Mutating a nanobody against a CAP domain-containing protein

The starting design was a nanobody (VHH) modelled against a CAP domain-containing protein from Pseudomonadota, with all its CDR loops and part of its framework touching the target. The structures and binding effects described here were computed, and only experiments could confirm them.

Target sequence: MSANVSWVLLLLVGALLQPAQADLPATSRPTAIEQRVLELVNEARSRGQRCGREHFPAADPLSLARPLRSAADAHARDMARRSYFEHRAMDGSQPKDRVLRAGYRPRLTGENIAFGPESAEEVVAGWLESPGHCANLMDQRFIDMGVAVALGRQRGHFYWVQVLGAPLR

Starting nanobody: QVQLQESGGGLVQPGGSLRLSCAASGSLSSFIAMGWYRQAPGKQRELVAAISSGGRTSYADSVKGRFTISRDNAKNTVYLQMNSLKPEDTAVYYCTAIERFADGGYWGQGTQVTVSS

Modelled complex:
């Protein structure tokens, strides 16, 4: 039950002594996972991709946007906490509603979700092999993205949410 | 196109038992997880039990020790054994299944469970 105290203390200096990590506002820096997903998505966008039977030309790289990560994190955590897997949240909100709530004013919004991948590499590869998700990744109209992953009630229950946006401005 | 069909619901007295079945139209091997949700009138759907492709199970606190989820890959069927039923277990029970990269879970049409004296 108790993790090995020696190992836990070394790992916990940043985690347990900072009890607000799960409660931190969405103004926190991007995670290593979000940065890695961005790298992989932008690598795919730098070249043309075939999404199912449709060819998508190369697109400009996406940028991270904190409000989009916040929207992604809220949805990933809600899905994990309430054990469901849908774009429509339990409060009835759709991706655009969550993006607006997080302070991003979108001209365009997209969302990719996944259940189960254990790494940035796995989730991006899976989205690229899914024609609809791949089309979202390669849509040249998107400018920004955010991504989050949340752990569900059991080990291995990883809920991923990527939010894509183009600002209204 | 995945279809899920629940069966086994009905009326039962408190303390009784029921076994729900969920037959899938395709192989269970395509799903990373399957499970059961329930929805009582005027309430949100809640997870009751889940089982992964590897056989790992999880349960809502309200049903632990009373309900057991299992799967039979040869019959493409997931089961929910419900023992020691209480009036609070009255709900429509939905079978659900998840593929890793779908746009949401698959859902059955639901089966009514009513626990009443």
């Amino acid at each position: 039950m108790s993790a090995n105290v020696s190992w836990v203390l070394l790992l916990l200096v940043g985690a347990l002594l900072q009890p607000a990590q799960a409660d931190l506002p969405a103004t926190s820096r991007p995670t290593a996972i979000e940065q890695r997903v961005l790298e992989l998505v932008n690598e795919a966008r730098s070249r043309g991709q075939r999404c199912g039977r449709e060819h998508f030309p190369a697109a400009d790289p996406l940028s991270l946007a904190r409000p989009l990560r916040s929207a992604a994190d809220a949805h990933a955590r809600d899905m994990a906490r309430r054990s469901y897997f849908e774009h429509r949240a339990m409060d009835g909100s759709q991706p655009k509603d969550r993006v607006l709530r997080a302070g991003y004013r979108p001209r365009l919004t997209g969302e990719n979700i996944a259940f189960g991948p254990e790494s940035a590499e796995e989730v991006v590869a899976g989205w690229l092999e899914s024609p609809g998700h791949c089309a979202n990744l390669m849509d040249q109209r998107f400018i920004d993205m955010g991504v989050a992953v949340a752990l569900g009630r059991q080990r291995g229950h990883f809920y991923w949410v990527q939010v894509l946006g183009a600002p209204l401005r | 196109q995945v279809q899920l069909q629940e069966s086994g619901g009905g009326l039962v007295q408190p303390g009784g038992s029921l076994r729900l079945s969920c037959a899938a139209s395709g192989s269970l091997s395509s799903f990373i997880a399957m499970g059961w949700y329930r929805q009582a009138p005027g309430k949100q759907r809640e997870l009751v039990a889940a089982i992964s492709s590897g056989g790992r199970t999880s349960y809502a606190d309200s049903v632990k020790g009373r309900f057991t989820i299992s799967r039979d890959n040869a019959k493409n069927t997931v089961y929910l054994q419900m023992n020691s039923l209480k009036p609070e277990d009255t709900a429509v029970y939905y079978c659900t299944a998840i593929e890793r990269f779908a746009d949401g879970g698959y859902w059955g049409q639901g089966t009514q469970v009513t626990v009443s004296s």

Residues are numbered sequentially along each chain, without an antibody numbering scheme. In CDR3, the nanobody's Phe101 nestled among the target's Ala114, Pro117, Val123, Gly126 and Trp127, and Ile98 rested on the target's Phe85 and Phe115. CDR1 also lay against Phe115, while CDR2 met the target loop around Gln154. The framework residues Tyr37 and Trp107 hydrogen-bonded to the target's Ser83 backbone and Glu86, respectively. Each round mutated the running best, initially this design, and was compared with it.

Round 1 changed Ser58 to Asn in CDR2 and Gly104 to Leu in CDR3, and the variant scored below the starting design. Ser58 had rested against the target's Gln154, while Gly104 had only grazed its Phe85, Glu86 and Ile113. The variant had no reliable binding pose, so the loss could not be traced to either mutation.

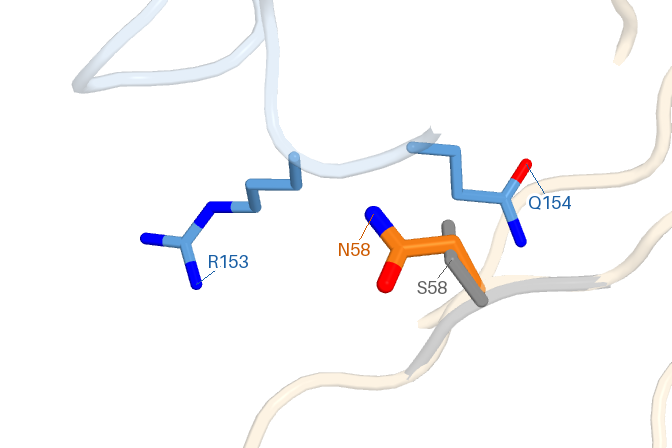
Ser58 to Asn, laid onto the earlier pose near Arg153 and Gln154, with the old side chain gray, the new one orange and target residues blue. These views use one predicted model apiece and draw its polar contacts as dashes; some don't hold up in repeat predictions, and the text doesn't count them.

Round 2 changed Gly105 to Ala in CDR3, for a large predicted gain. Both residues made the same backbone-to-backbone hydrogen bond with the target's Phe85, so the contacts did not explain the difference. Alanine is less flexible than glycine and may have steadied the loop while adding little bulk. This became the running best.

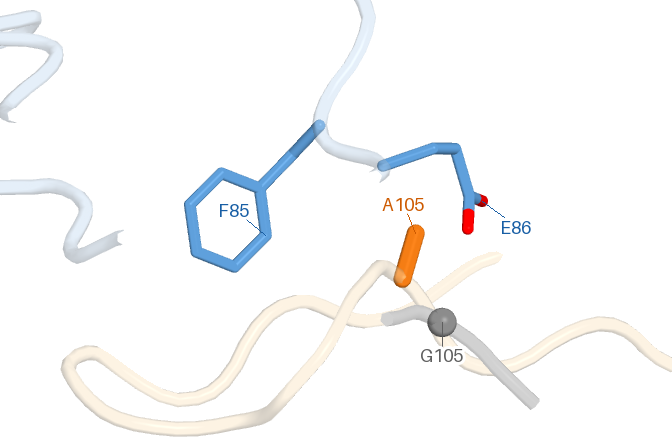
Gly105 to Ala beside the target's Phe85 and Glu86.

Round 3 combined Ala33 to Leu in CDR1 with Ala105 to Phe, and was predicted to bind far more weakly. Ala33 had brushed the target's Phe115, and Ala105 had bonded to the Phe85 backbone. No dependable pose emerged. A bulky ring could have crowded that backbone pairing, although the mutations were not tested apart.

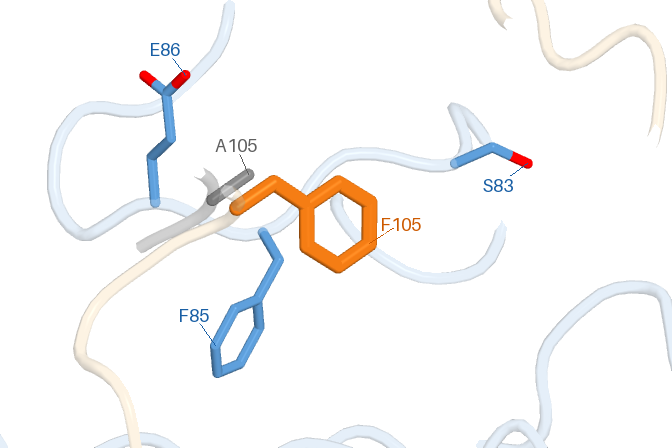
Ala105 to Phe near the target's Ser83, Phe85 and Glu86.

In round 4, Gly104 to Glu brought a large predicted loss. The glycine's light touch on the target's Phe85, Glu86 and Ile113 gave way to an uncertain pose. Either the added bulk or a negative charge near Glu86 might have been responsible.

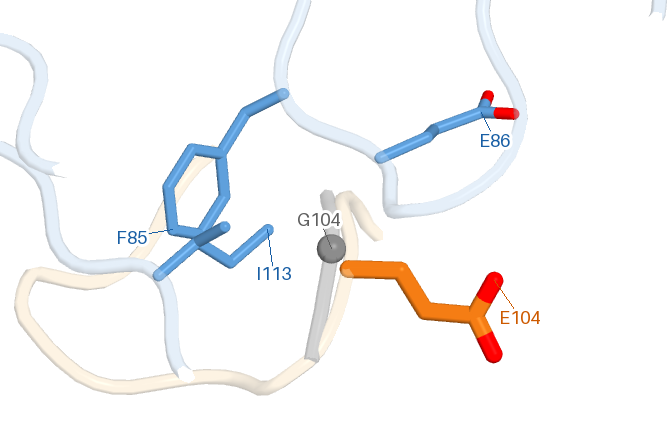
Gly104 to Glu with the target's Phe85, Glu86 and Ile113.

Round 5 tried Gly104 to Gln, which scored far below the running best. Again the nanobody could not be placed with confidence. Glutamine is about the size of glutamate but uncharged, so repulsion alone could not account for both results.

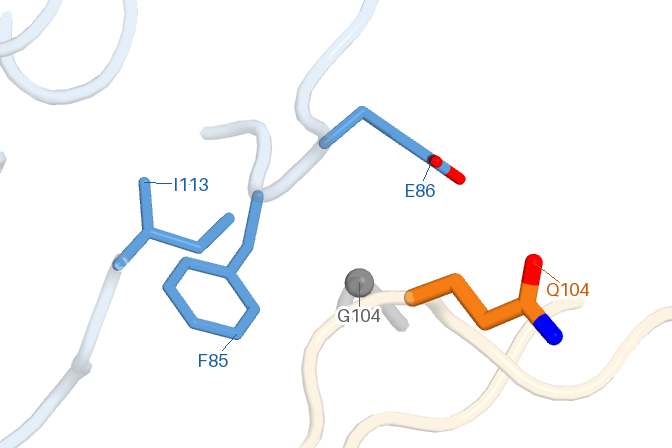
Gly104 to Gln with the target's Phe85, Glu86 and Ile113.

Round 6 changed Arg100 to Ser in CDR3 and left predicted binding about the same. Arginine had formed a salt bridge with the target's Glu122 and a backbone-to-backbone hydrogen bond with Phe115. Serine lost the bridge, kept the backbone bond and added a hydrogen bond to the Phe115 backbone, which may have compensated. Arg100 was retained.

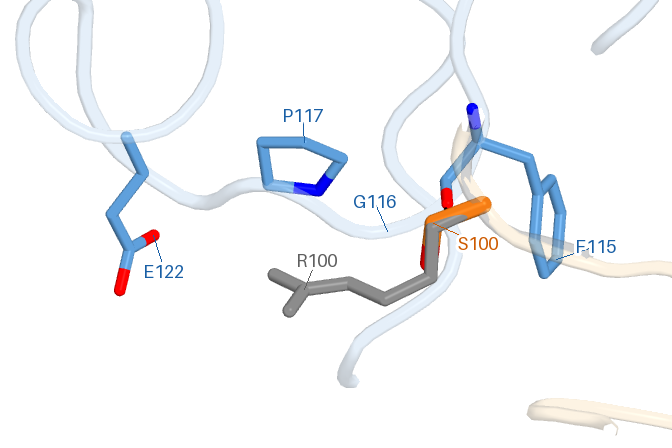
Arg100 to Ser beside the target's Phe115, Gly116, Pro117 and Glu122.

Round 7 paired Ile98 to Met with Asp103 to Gln, both in CDR3, and the predicted loss was large. Ile98 had packed against the target's Phe85 and Phe115. In the running best, Asp103 lay against the target's His87 and hydrogen-bonded to it and to His133. With both hydrophobic and polar contacts altered and no trustworthy pose, the cause was unclear.

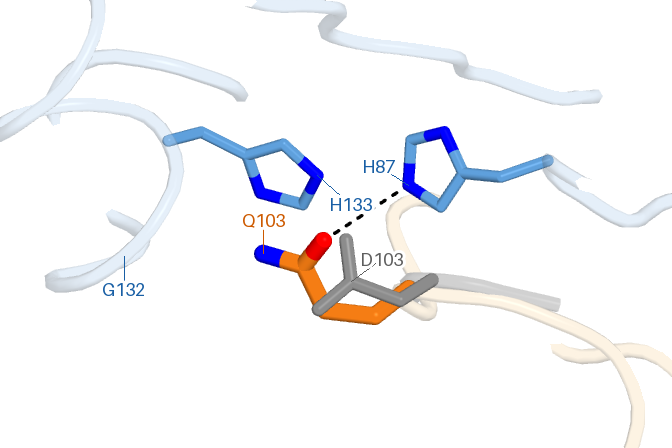
Asp103 to Gln near the target's His87, Gly132 and His133.

Round 8 made Arg100 to Trp and Phe101 to Ile, a pair predicted to bind much more weakly. No reliable pose replaced the arginine's bridge to the target's Glu122 or the phenylalanine's extensive packing. Isoleucine may have filled the hydrophobic site less well than a flat ring, but the bulky tryptophan could also have interfered.

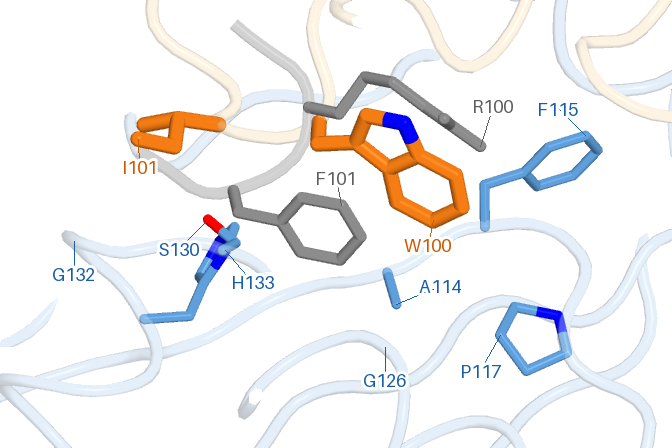
Phe101 to Ile and Arg100 to Trp near target residues including Ala114, Phe115, Pro117 and His133.

With Gly104 to Asp, round 9 scored far below the running best. Even this shorter side chain left the pose unresolved. Since glycine itself hardly touched the target, it probably served by leaving space or by allowing a backbone bend that other residues adopt poorly.

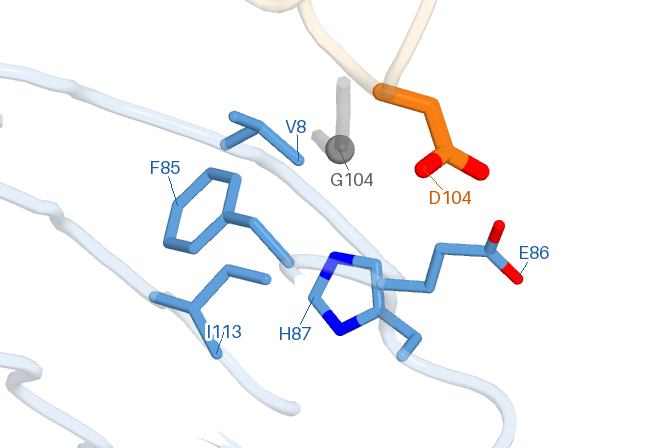
Gly104 to Asp near target residues including Phe85, Glu86, His87 and Ile113.

Round 10 tested Asp103 to Gln alone and gave a large predicted loss. The pose was again uncertain, so this mutation was sufficient to produce a result like round 7's, leaving the effect of Met98 unknown. Aspartate's short, charged side chain may have suited the target's His87 and His133 better than a longer, neutral amide.

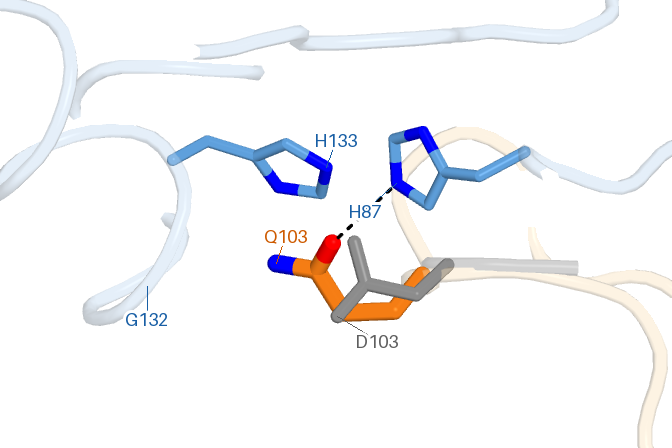
Asp103 to Gln with the target's His87, Gly132 and His133.

In round 11, Tyr59 to Val in CDR2 scored roughly level with the running best. Neither residue made a consistent contact with the target, which fitted the lack of effect. The tyrosine stayed.

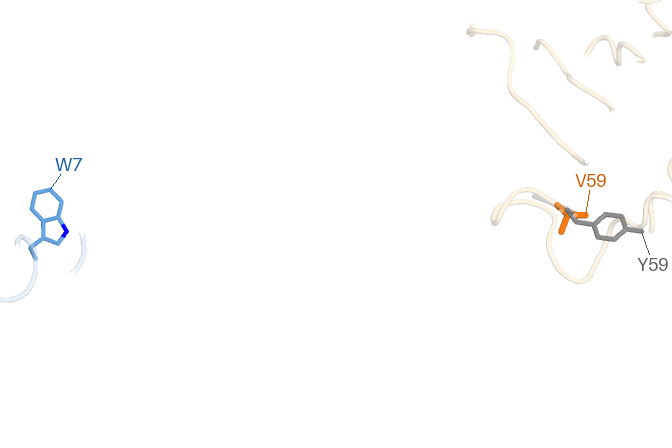
Tyr59 to Val, shown with the target's Trp7.

Round 12 combined Arg100 to Thr with Phe101 to Trp and was predicted to bind far more weakly. No convincing pose was found. Because serine had been tolerated at position 100, suspicion fell on the larger ring at 101, which may not have fitted between the target's Ala114 and the helix carrying Val123 and Trp127. Neither mutation was isolated, however.

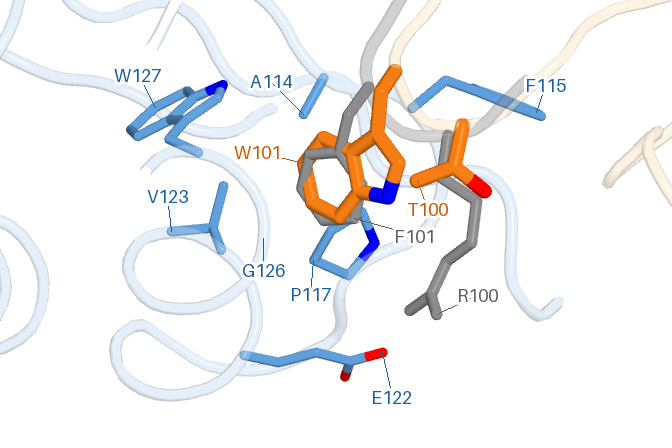
Phe101 to Trp and Arg100 to Thr near target residues including Ala114, Glu122, Val123 and Trp127.

Round 13 made Ala33 to Leu and Ser58 to Asp, and scored far above the running best. Where alanine had only brushed the target's Phe115, leucine packed against both Phe115 and His157. Aspartate traded serine's hydrogen bond to the target's Gln154 for packing against it and a salt bridge with Arg153. The nanobody's Arg56 also settled against Gln154. Better hydrophobic filling and charge pairing could both have helped, and both mutations entered the new running best. Leucine's fit here also pointed to Phe105 as the likelier problem in round 3.

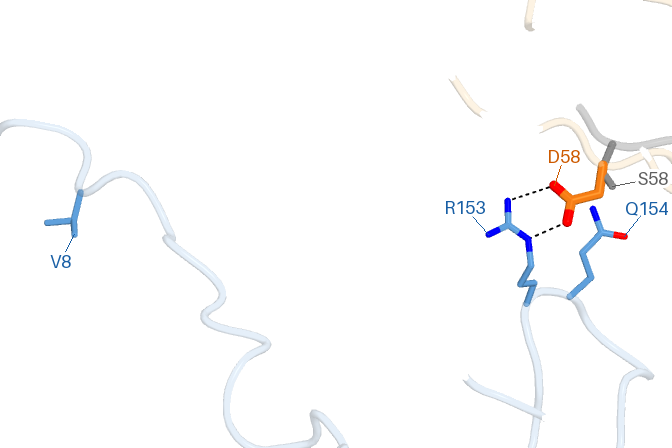
Ser58 to Asp with the target's Val8, Arg153 and Gln154.

Round 14 changed Arg56 to Ser in CDR2 and Arg100 to Ala, for a predicted loss. Serine removed a positive charge close to the target's Arg155 but scarcely reached Gln154, against which arginine had packed. Alanine kept the backbone bond to the target's Phe115, but had neither the Glu122 salt bridge nor the extra hydrogen bond seen with Ser100. Either mutation could have been costly.

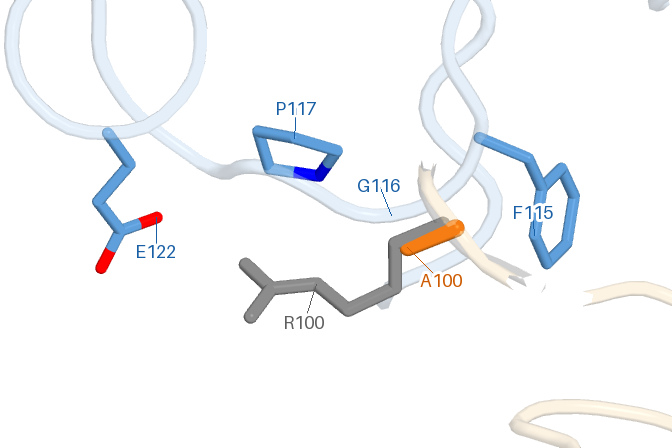
Arg100 to Ala beside the target's Phe115, Gly116, Pro117 and Glu122.

In round 15, Asp103 to Leu with Gly104 to Lys scored far below the running best. The nanobody shifted on the target. Leu103 gave up the hydrogen bonds to the histidines and packed on the target's Ala114, Gly126, Trp127 and His133, while Lys104 just grazed Phe85. The nanobody's Gln44 and Ser52 gained hydrogen bonds to the target's Arg88 and Gln154, respectively, but Leu33 lost its packing and Tyr37 its bond to Ser83. The new contacts apparently did not make up for the old ones.

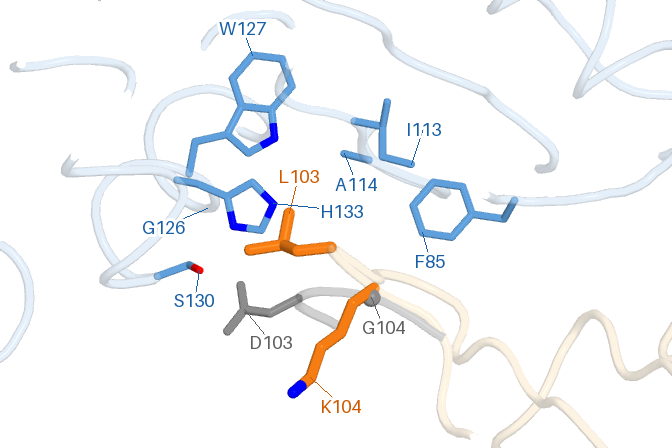
Asp103 to Leu and Gly104 to Lys, with the old binder laid onto the new pose, near target residues including Phe85, Ala114, Trp127 and His133.

Round 16 tried Asp58 to Glu with Asp103 to Asn, and the pair was predicted to bind more weakly. Glutamate kept the salt bridge to the target's Arg153 and packed on Arg153 and Gln154. Asparagine still hydrogen-bonded to the target's His133 but lost contact with His87. That made position 103 the likelier cause, though the longer Glu58 could have contributed.

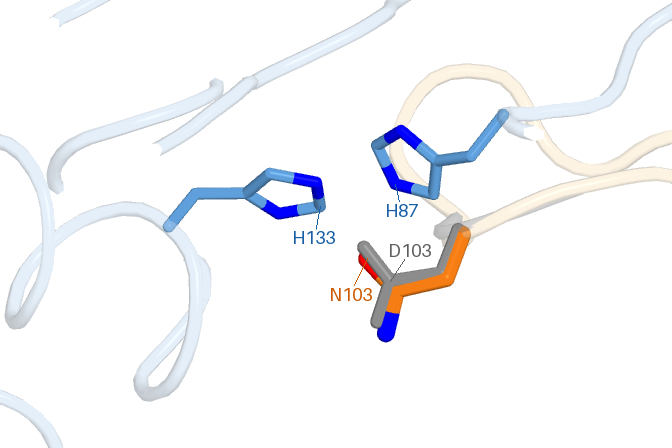
Asp103 to Asn with the target's His87 and His133.

Round 17 changed Arg56 to Lys, with essentially no change in predicted binding. Lysine still packed against the target's Gln154 and no longer placed its charge close to Arg155. This suggested that a long side chain mattered more here than the nearby like charge. Arg56 was kept.

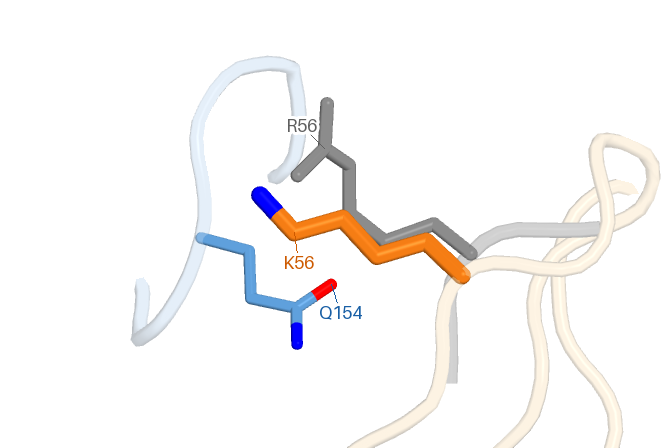
Arg56 to Lys beside the target's Gln154.

The best design overall came from round 13 and carried Ala33 to Leu, Ser58 to Asp and Gly105 to Ala. It scored far above the starting design, and its interface was predicted with confidence.

Final nanobody: QVQLQESGGGLVQPGGSLRLSCAASGSLSSFILMGWYRQAPGKQRELVAAISSGGRTDYADSVKGRFTISRDNAKNTVYLQMNSLKPEDTAVYYCTAIERFADGAYWGQGTQVTVSS

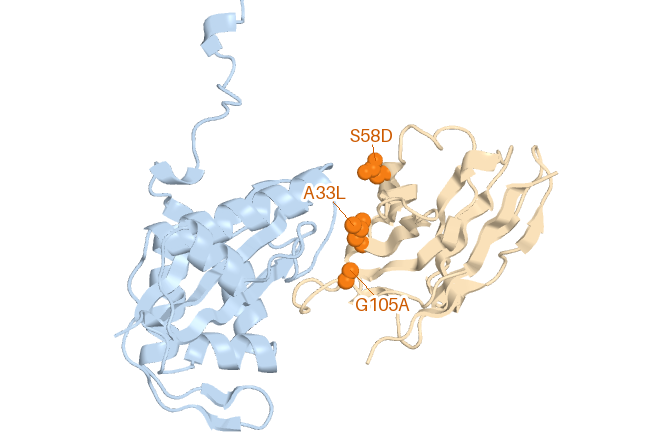
The whole final complex, with the target pale blue, the binder pale orange and the side chains that differ from the start as orange spheres.

Against this target, the predictions favor hydrophobic packing around its Phe115, supplied by the nanobody's Ile32, Leu33 and Ile98, with Phe101 filling the site beside the target's Val123 and Trp127. In CDR3 they favor Asp103 facing the target's His87 and His133, glycine at 104, and a small alanine at 105, where the backbone pairs with the target's Phe85. Position 100 accepted arginine or serine, each keeping the backbone bond to Phe115. In CDR2, the favored arrangement had aspartate at 58 opposite the target's Arg153 and a long side chain at 56 against Gln154, while the framework's Tyr37 and Trp107 kept their hydrogen bonds. The predictions argue most directly against adding a side chain at 104 or putting glutamine at 103. Other replacements of Asp103, replacements of Phe101 and a bulky ring at 105 also look unfavorable, though these were seen only alongside other mutations.